Designing a minibinder against a Herpetosiphon Nudix hydrolase domain protein

A tyrosine, with its broad ring and polar tip, is the landmark of this site. It lies on a strand of the target, a Nudix hydrolase domain-containing protein from Herpetosiphon, and the target sequence may be just one domain of that protein. The binder is a 68-residue miniprotein. All structures and binding effects here are model predictions, and experiments might show something different.

Target sequence: MQQIPRHIVTVAGGVFNQAGEILLLQSPRGGWEFPGGQVEVGESLPKALAREIFEETGVYATIERLVGVSSNLALGSVNLDFRCLYQAGQLTTSAESLAVEWIEPSQAFNVVQRPAIRARLQTMLNPCPSVSYRAYSVASRELGAAYELHTEHNF

Starting binder: MREYREENVLAFPILGSGEYLFYVRFPDGSTELLDQEEFRKAYEEQYGEEEYRKAFERLKERFERLRR

On the target, Tyr60 belongs to a strand that continues through Ala61, Thr62 and Ile63, with Gln87 on another strand. A helix supplies Pro46, Lys47, Ala50, Arg51 and Phe54. Every substitution is in the binder, and each trial is built on and compared with the parent, the best design so far.

Trial 1. Problem: Are Ile14→Glu and Leu15→Lys expected to increase affinity for the target? Solution: No, a large decrease is expected. In the parent, both loop residues rest against the target's Pro46 and Ile63, and Ile14 forms a backbone hydrogen bond with Ile63. The variant cannot be placed with confidence. Two charges on this nonpolar patch probably cost too much, since they must shed water without finding a partner.

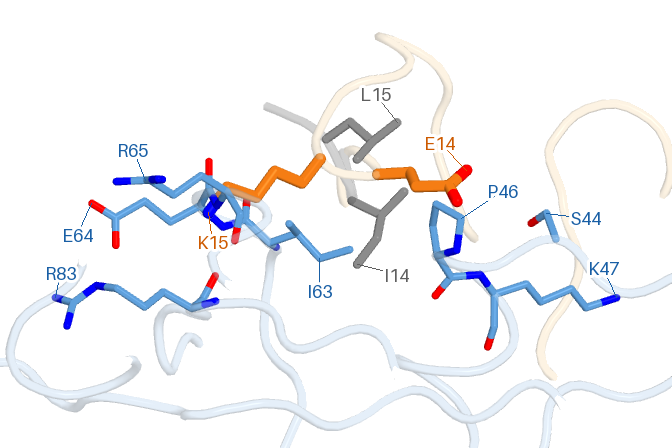
Ile14→Glu and Leu15→Lys on the parent's pose near target Pro46 and Ile63, with old side chains gray, new ones orange and target residues blue. In every panel, a dashed line is a polar contact in that particular model; only those that persist from model to model count as bonds in the text.

Trial 2. Problem: Do Leu21→Glu and Asp35→Gly give better predicted affinity than the parent has? Solution: No, far poorer. Leu21, on the binder's second strand, lies against target Lys47, which loop residue Asp35 only grazes. Glutamate might seem a natural partner for lysine, but no reliable complex emerges. The leucine may be needed to cover lysine's hydrocarbon stem, though glycine could also loosen the loop.

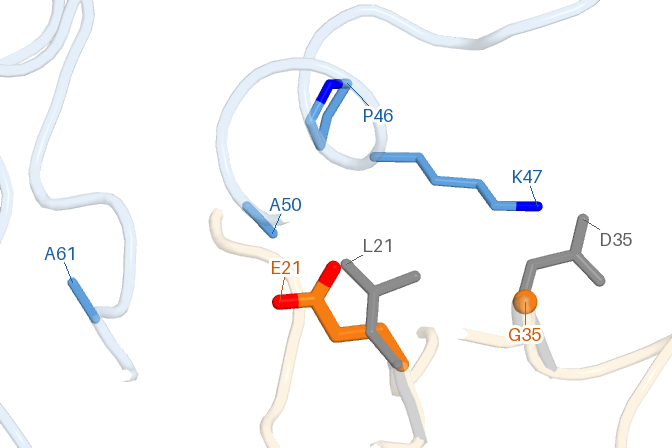
Leu21→Glu and Asp35→Gly on the parent's pose, with target Pro46, Lys47 and Ala50.

Trial 3. Problem: How do Leu33→Lys and Glu38→Lys affect modelled recognition of the target? Solution: Recognition suffers badly. Leu33, on the third strand, normally contacts target Lys47, Ala50 and Arg51, while Glu38, on the first helix, forms a salt bridge with Lys47. The variant's position is uncertain. It removes the bridging acid and brings two positive charges toward a positive surface, so repulsion is a likely cause.

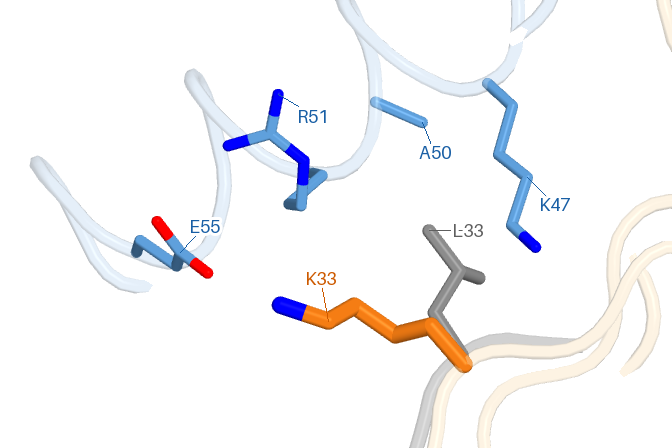
Leu33→Lys on the parent's pose, with target Lys47, Ala50 and Arg51.

Trial 4. Problem: Before Ile14→Val and Leu21→Glu go on the order sheet, are they predicted to hurt binding? Solution: Yes, severely. Valine shortens the side chain that meets target Pro46 and Ile63, and glutamate again replaces the leucine beside target Lys47. No dependable pose results. Having appeared in two such variants, Glu21 is the stronger suspect, although it is never tested alone.

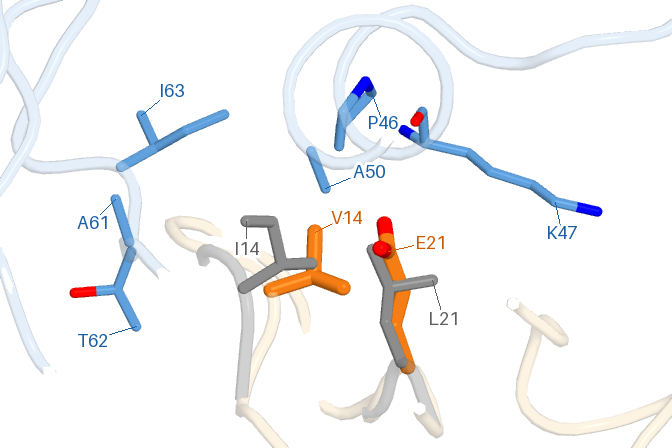
Ile14→Val and Leu21→Glu on the parent's pose, with target Pro46, Lys47 and Ile63.

Trial 5. Problem: Should Ile14→Met and Leu66→His raise predicted affinity? Solution: No, essentially no change is expected, and the parent stays. Met14 keeps the contact with target Pro46 and the backbone bond to Ile63, but loses the packing against Ile63. On the second helix, Leu66 only brushes target Gln87 and Ala88, whereas His66 hydrogen-bonds to the Gln87 backbone. The loss and gain may cancel, or both may be minor.

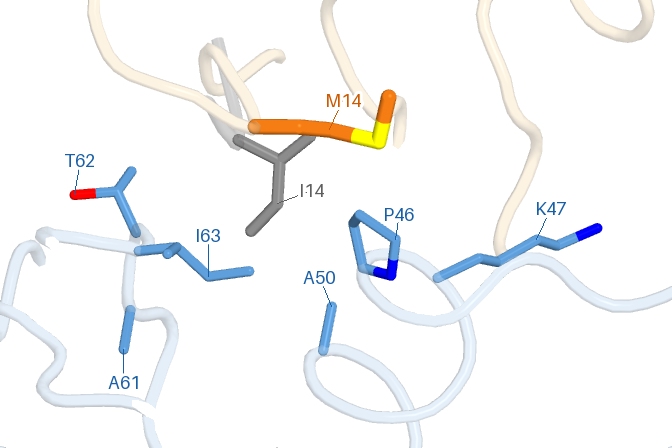
Ile14→Met, with target Pro46, Thr62 and Ile63.

Trial 6. Problem: Does a binder with Ile14→Leu and Tyr23→Phe surpass the parent in predicted affinity? Solution: No, it falls far short. Ile14 fits against target Pro46 and Ile63, and Tyr23, on the second strand, against target Phe54 and Tyr60. Merely moving a branch and removing a hydroxyl leaves the model unsure where the binder sits. The parent's contacts do not explain so large an effect.

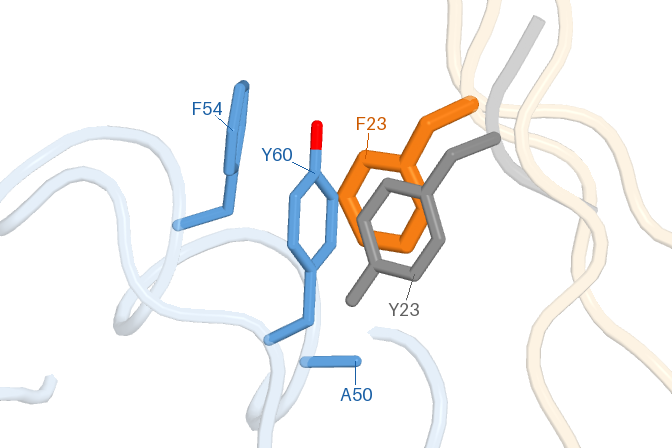
Tyr23→Phe, with target Ala50, Phe54 and Tyr60.

Trial 7. Problem: What do Glu38→Arg and Leu66→Ile do to predicted recognition? Solution: Recognition suffers greatly, and no trustworthy arrangement is found. Leu66 is marginal at the interface and isoleucine keeps its nonpolar character. Arginine, however, replaces the salt-bridge partner of target Lys47 with a like charge, making it the more plausible cause.

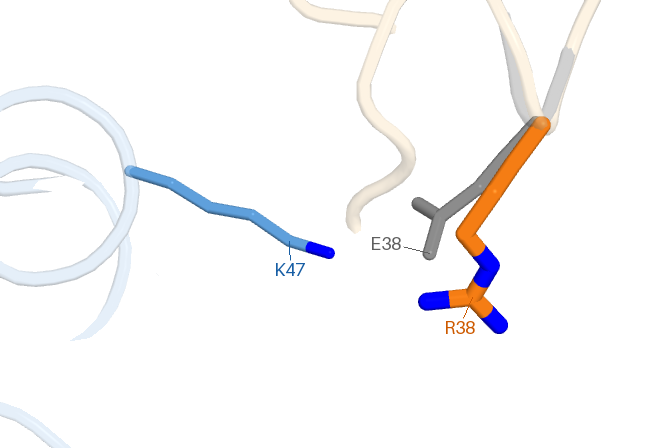
Glu38→Arg on the parent's pose, with target Lys47.

Trial 8. Problem: Would ordering Phe12→Leu and Leu33→Tyr mean weaker predicted binding? Solution: No, they help greatly, and this variant becomes the parent. On the first strand, Leu12 keeps phenylalanine's contacts with target Tyr60, Thr62 and Gln87 and adds Ala61. Tyr33 retains target Ala50 and Arg51, trades Lys47 for Phe54, and so reaches a ring that binder Tyr23 now leaves. Elsewhere, binder Leu15 gains a backbone hydrogen bond with Ile63, Leu21 reaches Pro46, and Glu38 packs against Lys47. The smaller residue may settle closer to the target strand while the larger spans the helix, but their shares cannot be separated.

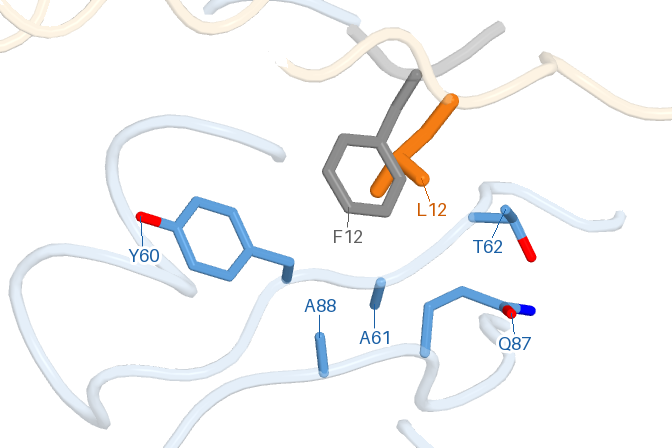
Phe12→Leu, with target Tyr60, Ala61, Thr62 and Gln87.

Trial 9. Problem: Is an increase in affinity expected from Leu12→Ala and Tyr33→Leu? Solution: No, a decrease is expected. Ala12 loses target Tyr60 and only skims Ala61, Thr62 and Gln87. Leu33 returns to target Lys47 and gives up Phe54. Binder Ala11 and Pro13 gain backbone hydrogen bonds and Thr31 meets Phe54, but these apparently cannot make up for two smaller side chains.

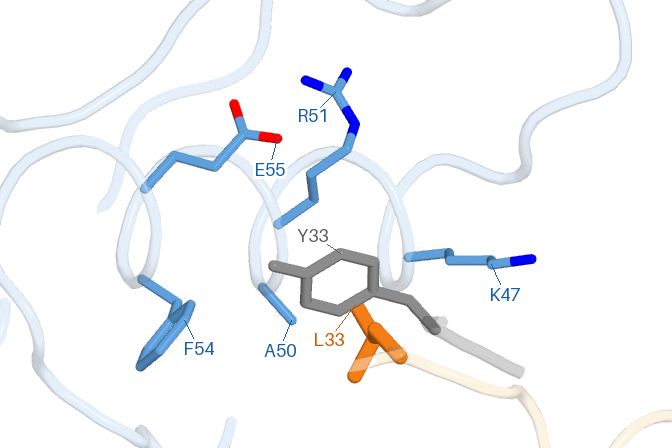
Tyr33→Leu, with target Lys47, Ala50, Arg51 and Phe54.

Trial 10. Problem: Is predicted affinity better with Leu34→Met and Phe63→Lys than in the parent? Solution: No, much poorer. Third-strand position 34 hardly reaches target Lys47 with either side chain. Binder Phe63, on the second helix, packs against target Thr62 and Gln87, whereas lysine makes no lasting contact. Binder Leu12 also loses Tyr60 and Ala61, and Tyr23 loses Ala50, despite new backbone bonds from Ala11 and Pro13. The ring may therefore support neighbouring contacts as well as its own.

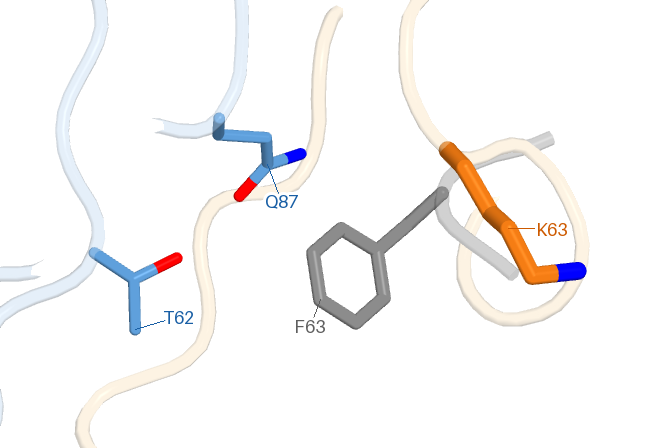
Phe63→Lys, with target Thr62 and Gln87.

Trial 11. Problem: How well is the binder predicted to recognise the target after Leu12→Pro and Phe63→Ile? Solution: Far less well. Pro12 keeps target Ala61 and Thr62 but loses Tyr60 and Gln87, and the binder's new Ile63 scarcely reaches Gln87. Fresh contacts from binder Thr31 to Phe54 and Arg67 to Gln87 do not rescue it. Proline lacks an amide hydrogen and may distort the strand, while isoleucine probably lacks the ring's reach.

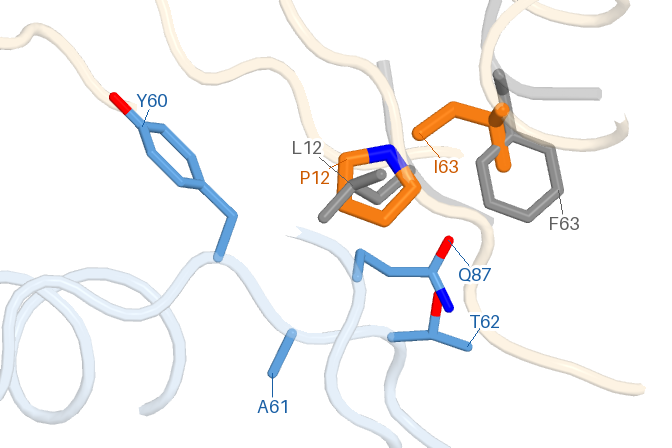
Leu12→Pro and Phe63→Ile, with target Tyr60, Ala61, Thr62 and Gln87.

Trial 12. Problem: Before Leu12→Phe and Arg25→Tyr are ordered, does the model say they hurt binding? Solution: Yes, binding suffers. Second-strand Arg25 only brushes target Phe54 and Tyr60, whereas Tyr25 both packs against Tyr60 and hydrogen-bonds to it. Yet Phe12 gives up target Ala61, and binder Tyr33 loses Ala50. This fits a preference for leucine at position 12 without proving it, and shows that an added hydrogen bond need not mean a better design.

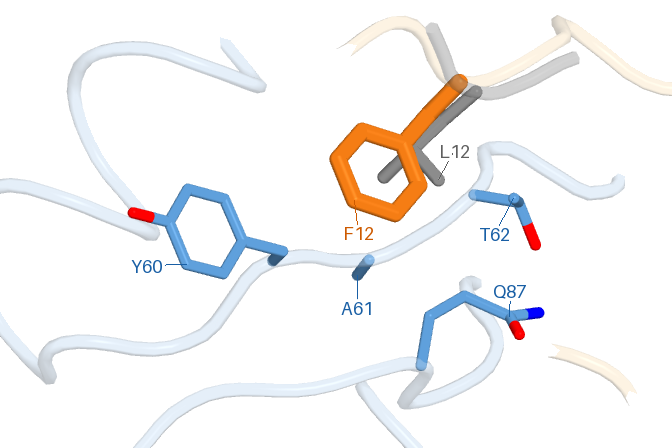
Leu12→Phe, with target Tyr60, Ala61, Thr62 and Gln87.

Trial 13. Problem: Are Leu21→Trp and Glu38→Gln expected to strengthen binding? Solution: No, a steep decline is expected. In the parent, Leu21 fits against target Pro46 and Lys47, and Glu38 pairs with that lysine. The variant has no convincing placement. Tryptophan may be too bulky here, and neutral glutamine cannot form a salt bridge, so either could be responsible.

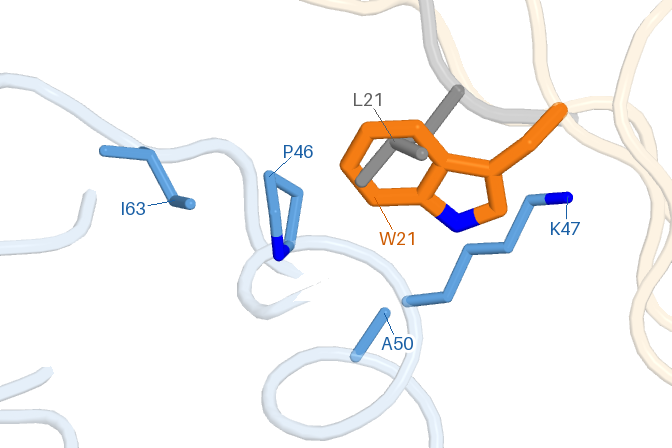
Leu21→Trp, with target Pro46, Lys47, Ala50 and Ile63.

Trial 14. Problem: Do Glu38→Ala and Leu66→Asp improve on the parent's predicted affinity? Solution: No, affinity is poorer. Ala38 loses both the salt bridge and the packing with target Lys47. Leu66, which in this parent lies against target Gln87 and Ala88, becomes an aspartate with no stable contact. A pose survives without the bridge, suggesting that it is helpful but not indispensable.

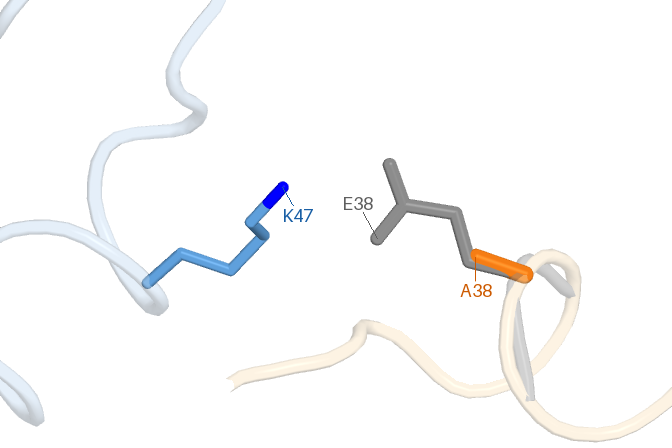
Glu38→Ala, with target Lys47.

Trial 15. Problem: What is the computed effect of Arg25→Phe and Thr31→Ile on recognition? Solution: Recognition improves, and both substitutions are carried forward. Phe25 packs against target Tyr60, and third-strand Ile31 against target Phe54, where the old side chains made only glancing contact. Binder Tyr33 shifts from Phe54 to Lys47. Covering the two target rings with nonpolar side chains probably explains the gain, though neither substitution can claim it alone.

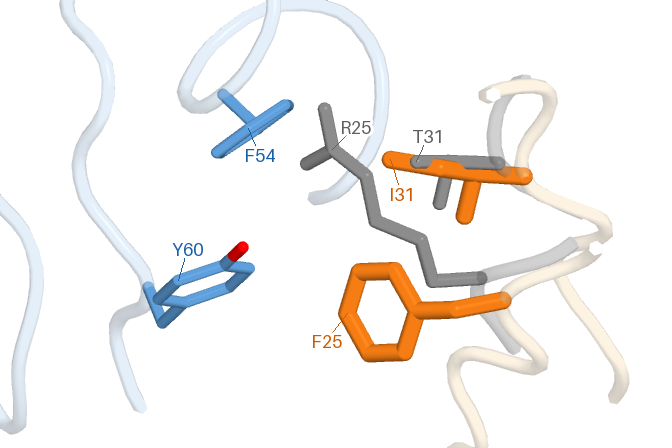
Arg25→Phe and Thr31→Ile, with target Phe54 and Tyr60.

Trial 16. Problem: If Tyr4→Phe and Arg67→Val go on the order sheet, is binding predicted to suffer? Solution: No, they actually help, giving a new parent. Loop position 4 makes no persistent target contact with either ring. On the second helix, Arg67 grazes target Gln18 and Gln87, and Val67 grazes only Gln87. Target Thr62 gains binder Leu15 but loses Leu12 and Phe63. These small shifts do not account for the improvement.

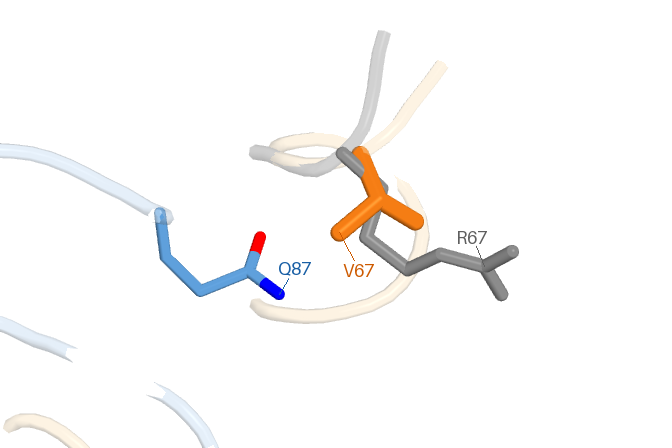
Arg67→Val, with target Gln87.

Trial 17. Problem: Is higher affinity expected with Asp35→Glu and Glu38→Lys? Solution: No, a large decrease is expected. Position 35, at the fringe of target Lys47, keeps its negative charge, while position 38 reverses the charge that forms the salt bridge. The binder can no longer be placed reliably. As in trials 3 and 7, a positive residue facing Lys47 is the likely problem.

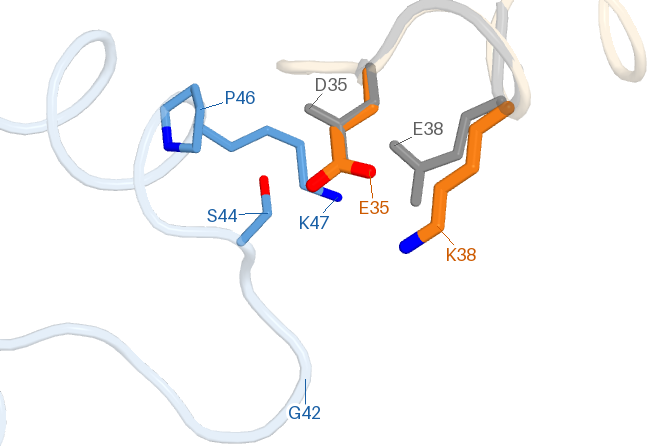
Asp35→Glu and Glu38→Lys on the parent's pose, with target Pro46 and Lys47.

The best design overall comes from trial 16 and carries Tyr4→Phe, Phe12→Leu, Arg25→Phe, Thr31→Ile, Leu33→Tyr and Arg67→Val. It is predicted to bind far better than the starting design, with a confidently modelled interface.

Final binder: MREFREENVLALPILGSGEYLFYVFFPDGSIEYLDQEEFRKAYEEQYGEEEYRKAFERLKERFERLVR

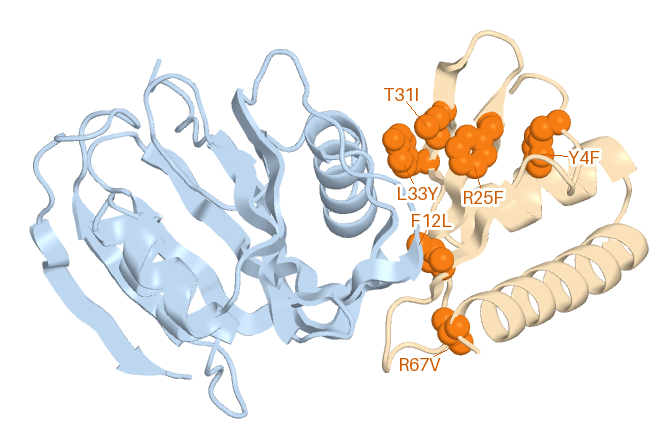
The whole final complex, with the target pale blue, the binder pale orange and side chains that differ from the start as orange spheres.

Because every trial changes two residues, preferences at single positions remain inferences. Along the target's strands, the predictions favor nonpolar cover: binder Leu10, Leu12, Tyr23 and Phe25 around Tyr60, and binder Phe63 against Gln87. Medium-sized leucine appears to suit position 12 better than alanine, proline or phenylalanine. The loop at 14 and 15 does best with nonpolar side chains, with Ile14 on target Pro46 and Ile63 and the Leu15 backbone hydrogen-bonded to Ile63.

Along the target's helix, the predictions favor binder Leu21 against Pro46 and Lys47, Ile31 against Phe54, Tyr33 across Lys47, Ala50 and Arg51, and Glu38 as the charged partner of Lys47. They argue against charges at binder positions 14, 15, 21 and 33, tryptophan at 21, loss of the ring at 63 and, most consistently, a positive side chain at 38.